User: Which surface of this periplasmic heavy metal sensor from a Gemmatimonadota bacterium does the 73-residue minibinder cover?

Target: MTRTIRLTMLALSLSAAPAFGQPVRTGNTQANRPALEQQFRERVAGLAQQRIGLSDAQMAQLEQSNARFGPQLNQLAAQERETRRQLRLEMTSPGEPNQQHVSDLLDRALQLQKQRIAIVEAEQKDLARFMTPVQRARYIALQQQFRRRAQELAGQNGAQRGAVGFQRRRLGLKKRP

Starting binder: MPSLSFFFFFWQIFSKLNDDAIDEVLDAYPKIESDSGDPDDDDIFEYLMDALIKVVSKSDDSDVEDLLDDFML

A model of the two together, with the target as the first chain:
């Protein structure tokens, strides 16, 4: 699934795409969601490419690097989550925790952290082969921006779960002069 | 140390959204033109990515929650 998606990161030209701004696209009744998803992905990728300052060739290489390292990091993340889950289960179950099992889980967690550092280092070296340091910094800043936004929303959801709160998420309020 | 496989994780998360969530994300594009008389490319990008993050963040699908948690680490 993800492998086919990475091959289509080409910005749509204005010559073929219907103009956005069509009033109510007759949306779900035309129900070609896969085509709309493709247009959205290509638009977002093109805008990100522009913000980072990547050529088309550099963007293709970035997508290839993501396809190479992303699955490895995804598999590692699943192992980290399972290790954390097993530790929580051991520490919250009735009765006395199994000392050897906890020790093994802690060792596993450390080993997984070492593997993560190695993979991230290899990924950074791969990006450095075709991206300048400034381009890499812009890419990192873009990711940190969206990570901070995700963390912000998670904090709001946590506060709402603990108490009845009002949403304060007004997209674009600061932008309305 | 955060991963630099940003697009892989976002598109993986996007592929796991249900139809209603995907429709909410896809509707963001026409709304930015309606709400802003003259958006530039940076404004469009910020709005589209924020719309995606909002939809992902309110998902109750455990796979989506796991992927988002991994992204936030």
């Amino acid at each position: 699934m993800t492998r086919t998606i990475r091959l289509t990161m080409l910005a749509l030209s204005l010559s073929a795409a219907p103009a956005f701004g069509q009033p109510v696209r007759t949306g779900n009744t035309q129900a070609n969601r896969p085509a709309l998803e493709q247009q959205f992905r290509e638009r977002v990728a093109g805008l990100a490419q522009q913000r980072i300052g990547l050529s088309d060739a550099q963007m293709a290489q970035l997508e290839q690097s993501n396809a190479r390292f992303g699955p490895q990091l995804n598999q590692l993340a699943a192992q980290e989550r399972e290790t954390r889950r097993q530790l929580r289960l051991e520490m919250t179950s009735p009765g006395e925790p199994n000392q050897q099992h906890v020790s093994d889980l802690l060792d596993r967690a450390l080993q997984l952290q070492k593997q993560r550092i190695a993979i991230v280092e290899a990924e950074q070296k791969d990006l450095a082969r075709f991206m300048t340091p400034v381009q890499r910094a812009r890419y990192i800043a873009l990711q940190q921006q969206f990570r901070r936004r995700a963390q912000e929303l998670a904090g709001q959801n946590g506060a709402q779960r603990g108490a009845v709160g009002f949403q304060r998420r007004r997209l674009g309020l600061k932008k309305r002069p | 140390m955060p991963s630099l496989s940003f697009f892989f994780f976002f598109w993986q998360i996007f592929s796991k959204l249900n139809d209603d969530a995907i429709d909410e994300v896809l509707d963001a594009y026409p709304k930015i033109e309606s709400d802003s008389g003259d958006p530039d490319d940076d404004d469009i990008f910020e709005y589209l990515m924020d719309a995606l993050i909002k939809v992902v963040s309110k998902s109750d699908d455990s796979d989506v929650e796991d992927l988002l948690d991994d992204f936030m680490l």

Reply: It covers a mostly helical surface, where hydrophobic target residues such as F40, V44, L47 and F146 lie among arginines such as R33, R41 and R51. All structures and rankings here are computed, and none has experimental support. Each design is compared with the incumbent, the best binder so far.

User: Binder M72 lies against target A150, Q151 and A154. What does M72T do?

Reply: The design ranks lower. The pose shifts, and T72 only grazes target R147. Threonine is probably too short to cover methionine's patch.

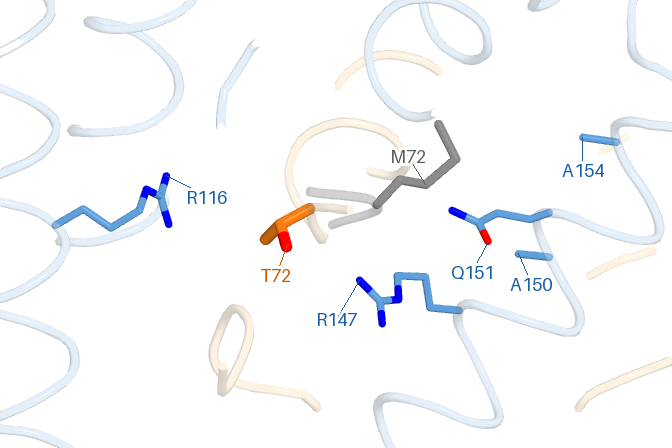
M72T near target A150, Q151 and A154, with the old side chain gray, the new one orange and target residues blue. Each close-up shows one of several predicted models, with close polar atoms joined by dashes; some don't hold up in repeat predictions, and the text doesn't count them.

User: What about F6S+F45V? F6 touches target Y139, L142, Q143 and F146, while F45 touches L47, A48, R51, L142 and F146.

Reply: This ranks far lower, with no reliable pose. Shrinking both rings plausibly empties the hydrophobic center, though the edits' effects cannot be separated.

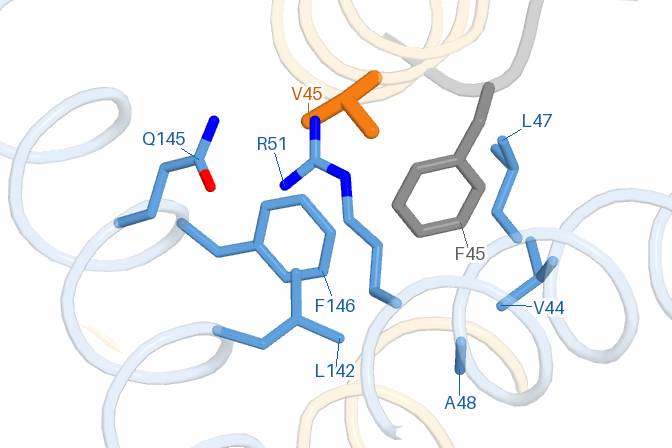
F45V amid target L47, A48, R51, L142 and F146.

User: And F6V alone, replacing that same ring beside target Y139 and L142?

Reply: It ranks below the incumbent. In a shifted pose, V6 keeps target Q143 and F146 but loses Y139 and L142, suggesting that valine underfills the site.

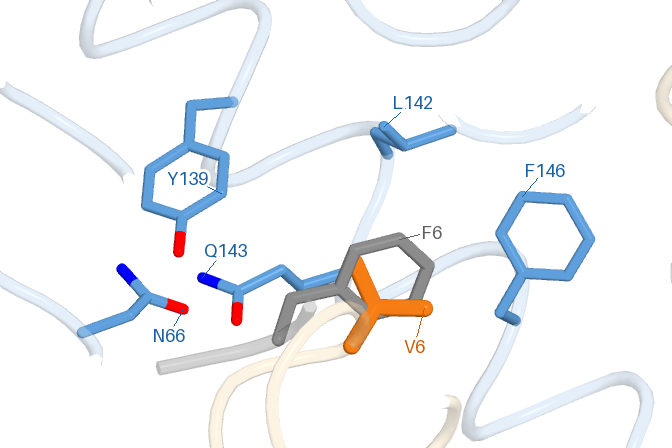
F6V beside target Y139, L142, Q143 and F146.

User: How does F8M+W11Y+D41H fare? F8 touches target N66, G70 and P71, and W11 touches F40, R41 and V44. Binder D41 forms a salt bridge with target R43 and contacts L47 and Q50.

Reply: Its rank is lower. The binder moves, leaving M8 on target G70, Y11 on R41 and H41 without a stable partner. Reduced coverage and the lost salt bridge could each contribute.

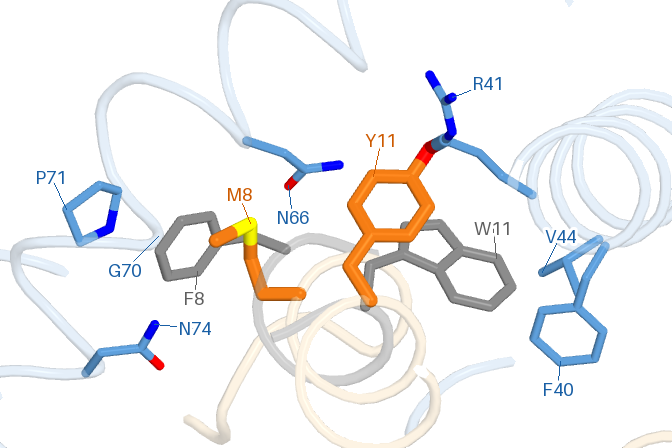
F8M and W11Y with target F40, R41, V44, N66, G70 and P71.

User: I22, in the binder's second helix, rests against target R33 and E37. What happens with I22N?

Reply: The design drops far down the ranking and has no dependable pose. Those charged target residues also have nonpolar stems, which likely suit isoleucine better than polar asparagine. Asparagine may also weaken the helix.

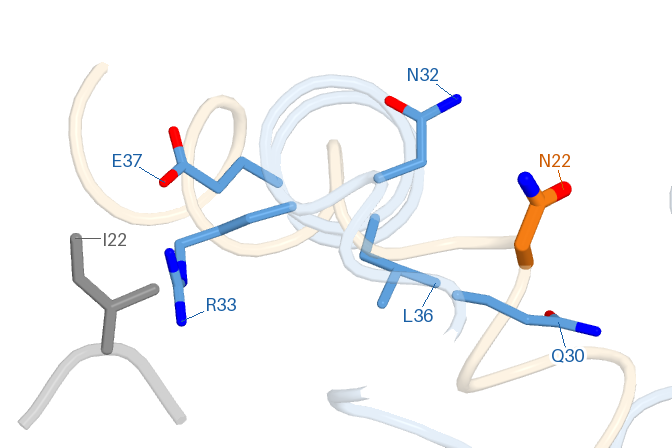
I22N near target R33 and E37, with the variant overlaid on the earlier pose.

User: What if the ring between target L47, R51 and F146 grows, with F45W?

Reply: That ranks lower. W45 touches target V44, L47 and R51 but loses L142 and F146 as the pose changes. The indole may be too bulky for this space.

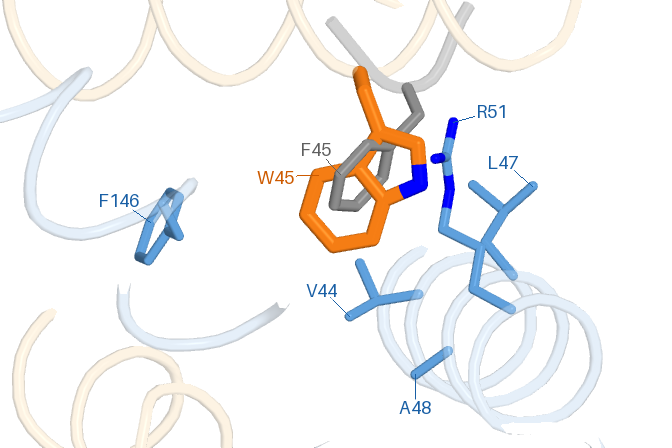
F45W among target V44, L47, R51 and F146, with the old binder overlaid on the new pose.

User: Consider F9T+W11L+I22W. F9 contacts target L73 and N74, W11 covers F40, R41 and V44, and I22 meets R33 and E37.

Reply: It ranks far lower, and no trustworthy pose emerges. Lost aromatic surface in the first helix or crowding at position 22 could be responsible.

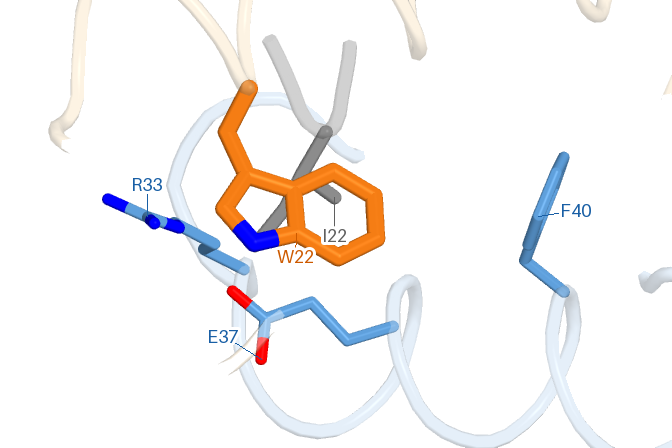
I22W beside target R33, E37 and F40.

User: Binder D42 forms a salt bridge with target R51. How does D42K compare?

Reply: It ranks lower. K42 hardly reaches target R51, and replacing an attractive charge pair with like charges is the likely cost.

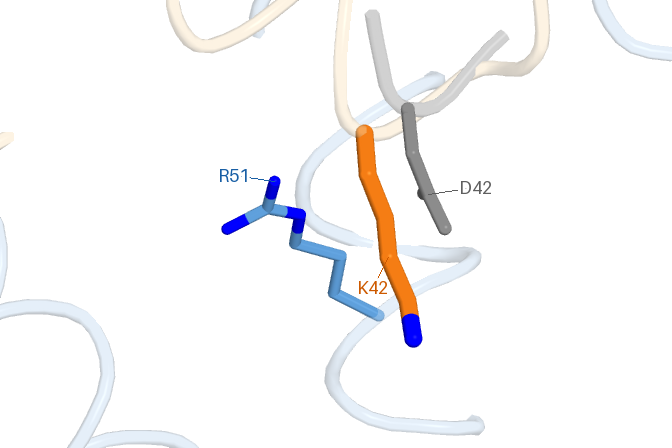
D42K next to target R51.

User: What about S15D+F45L? S15 only brushes target R41, and F45 sits among L47, A48, R51, L142 and F146.

Reply: This design ranks higher and becomes the incumbent, so both edits carry forward. D15 forms a salt bridge with target R41, while L45 nestles against V44, L47 and F146. Leucine may fit where tryptophan crowds, but the new charge pair could equally explain the gain.

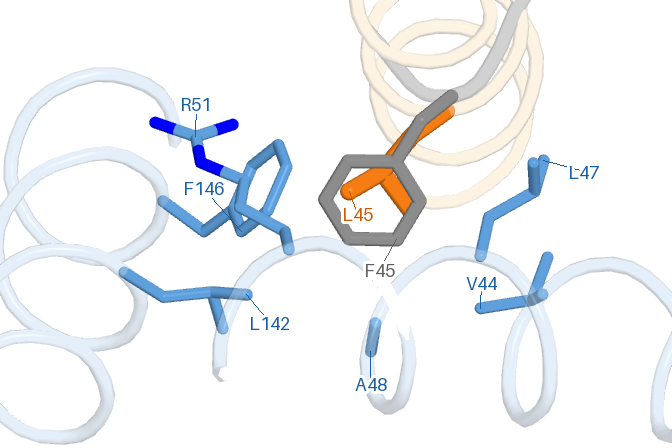
F45L among target V44, L47, R51 and F146.

User: How does F6W+Y29H+D41I do? F6 now touches target L142, Q143 and F146, and Y29 touches Q39, F40 and R43. Binder D41 meets target L47 and hydrogen-bonds to Q50.

Reply: It ranks far below the incumbent. The pose shifts: W6 adds target V44 and A48, I41 lies against L47, Q50 and R51, and H29 merely skims R43. The extra packing may not offset losing the tyrosine's coverage and the hydrogen bond, but no edit is isolated.

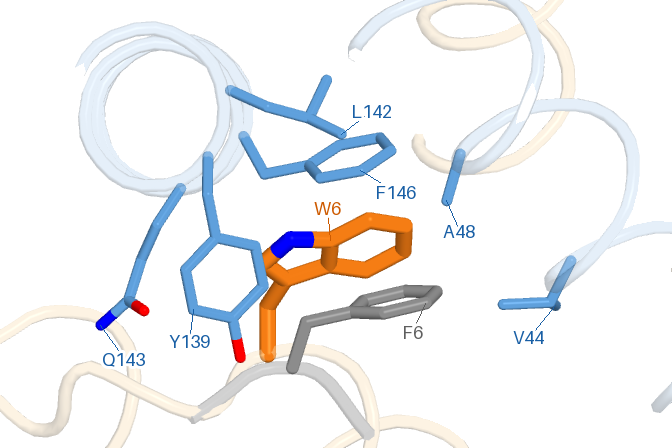
F6W with target V44, A48, L142, Q143 and F146.

User: And S3E+F14Y+L52R? S3 hydrogen-bonds to target R147, F14 lies on E37, F40 and R41, and L52 lightly touches F40.

Reply: The rank is far lower, with no convincing pose. One possibility is that arginine at 52 puts charge into hydrophobic packing, though either other edit could matter.

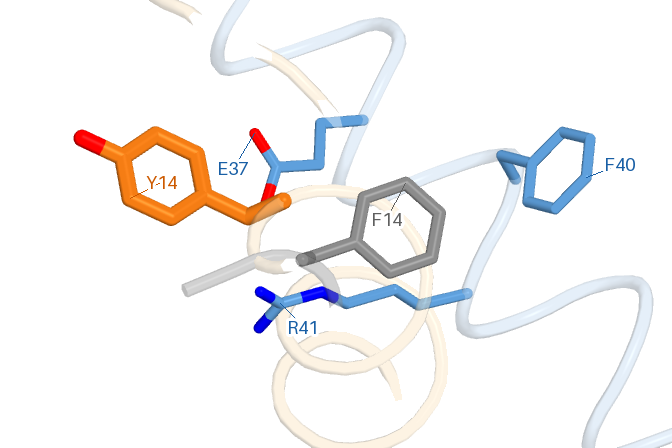
F14Y near target E37, F40 and R41, with the variant superimposed on the earlier pose.

User: P30, in the binder's second helix, has no stable target contact. What does P30K do?

Reply: It ranks higher, and K30 joins the incumbent. The lysine touches target L36, and the pose shifts, bringing binder L4 against target E123 and L127. Removing proline may also steady the helix.

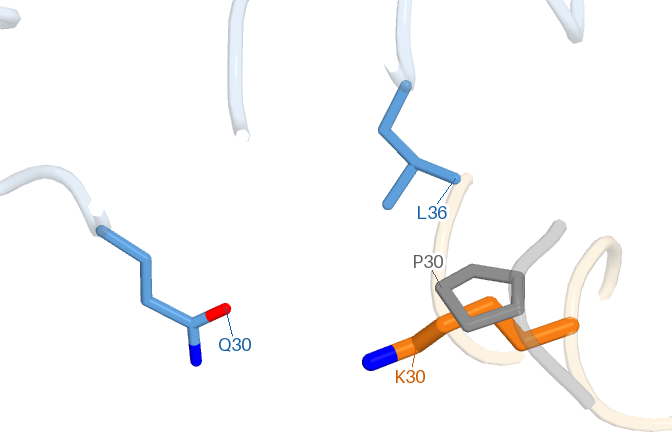
P30K near target Q30 and L36.

User: Binder L17 sits in a loop without a lasting target contact. What about L17V?

Reply: It ranks about level, so the incumbent stays. V17 finds no steady partner either, which probably explains the indifference.

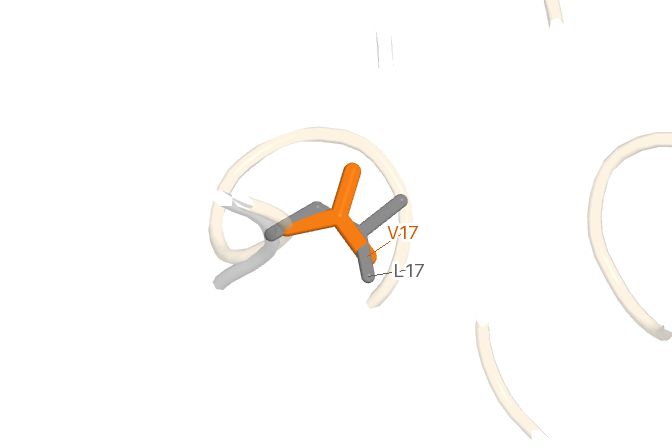
L17V, with no target residue near enough to draw.

User: How does F10M+E46D+I53L compare? F10 touches target V44 and F146, E46 grazes Q145, and I53 contacts F146, R149, A150 and L153.

Reply: It ranks higher, and all three edits enter the incumbent. M10 lies across target F40, R41 and V44. D46 forms a salt bridge with R51 and a hydrogen bond with Q145, while L53 keeps F146, R149 and A150. Flexible packing and better charge pairing may both help, but the credit is unresolved.

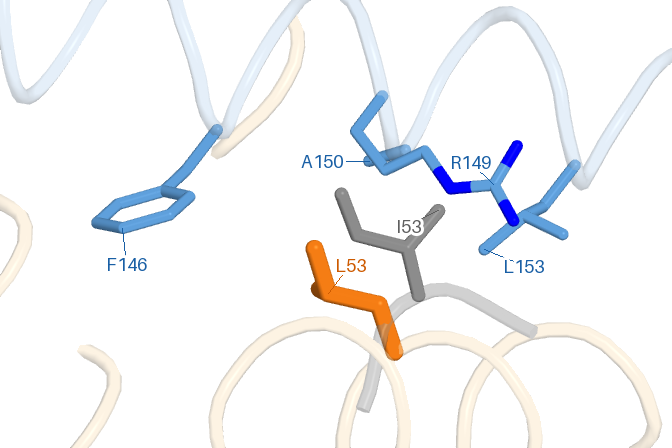
I53L beside target F146, R149, A150 and L153.

User: What about I22V+F71Y? I22 touches target R33 and E37, while F71 rests on F146 and R147, with a backbone hydrogen bond to R147.

Reply: The rank is essentially unchanged, and the incumbent remains. V22 keeps both target partners. Y71 adds A150 but loses the hydrogen bond. Both edits largely preserve side-chain character, which may be why the pair is tolerated.

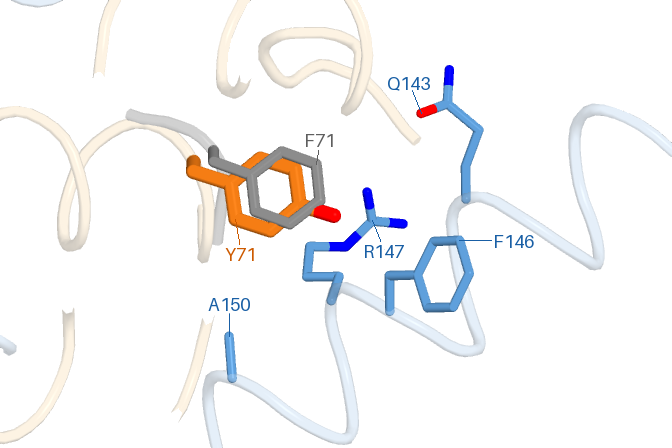
F71Y with target Q143, F146, R147 and A150.

User: Which design is best overall?

Reply: The one carrying F10M+S15D+P30K+F45L+E46D+I53L, which ranks far above the start and has a confidently predicted interface.

Its sequence: MPSLSFFFFMWQIFDKLNDDAIDEVLDAYKKIESDSGDPDDDDILDYLMDALLKVVSKSDDSDVEDLLDDFML

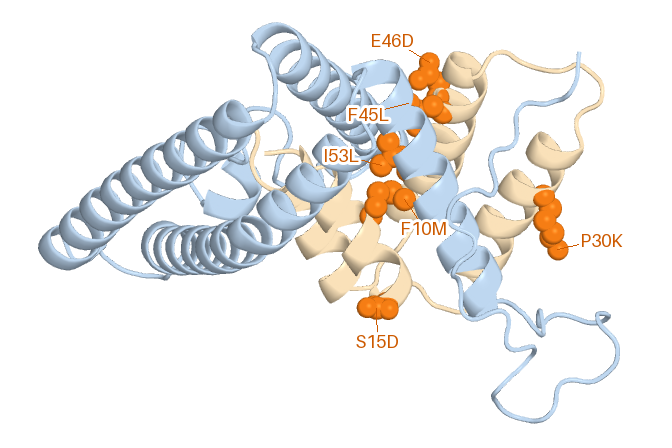
The final complex, with the target pale blue, the binder pale orange and the changed side chains as orange spheres.

User: What does this target want from a binder?

Reply: The predictions favor hydrophobic coverage of target F40, V44, L47 and F146, supplied by binder F6, M10, F14, L45, L48, M49 and L53. Size appears to matter: phenylalanine outranks valine at 6, and the best design has leucine at 45, where tryptophan ranks lower. Position 22 seems to suit a compact, branched hydrophobic residue, and 72 favors methionine over threonine.

Around that center, the predictions favor acids facing the target's arginines: binder D19 and D23 at R33, D42 and D46 at R51, D50 at R149, and D66 and D70 at R81. Only D42 is tested by a lone edit, and D15's bridge to R41 does not persist in the final model.

They argue against a positive charge facing target R51, asparagine at binder position 22, proline at 30, and shrinking several interface rings at once.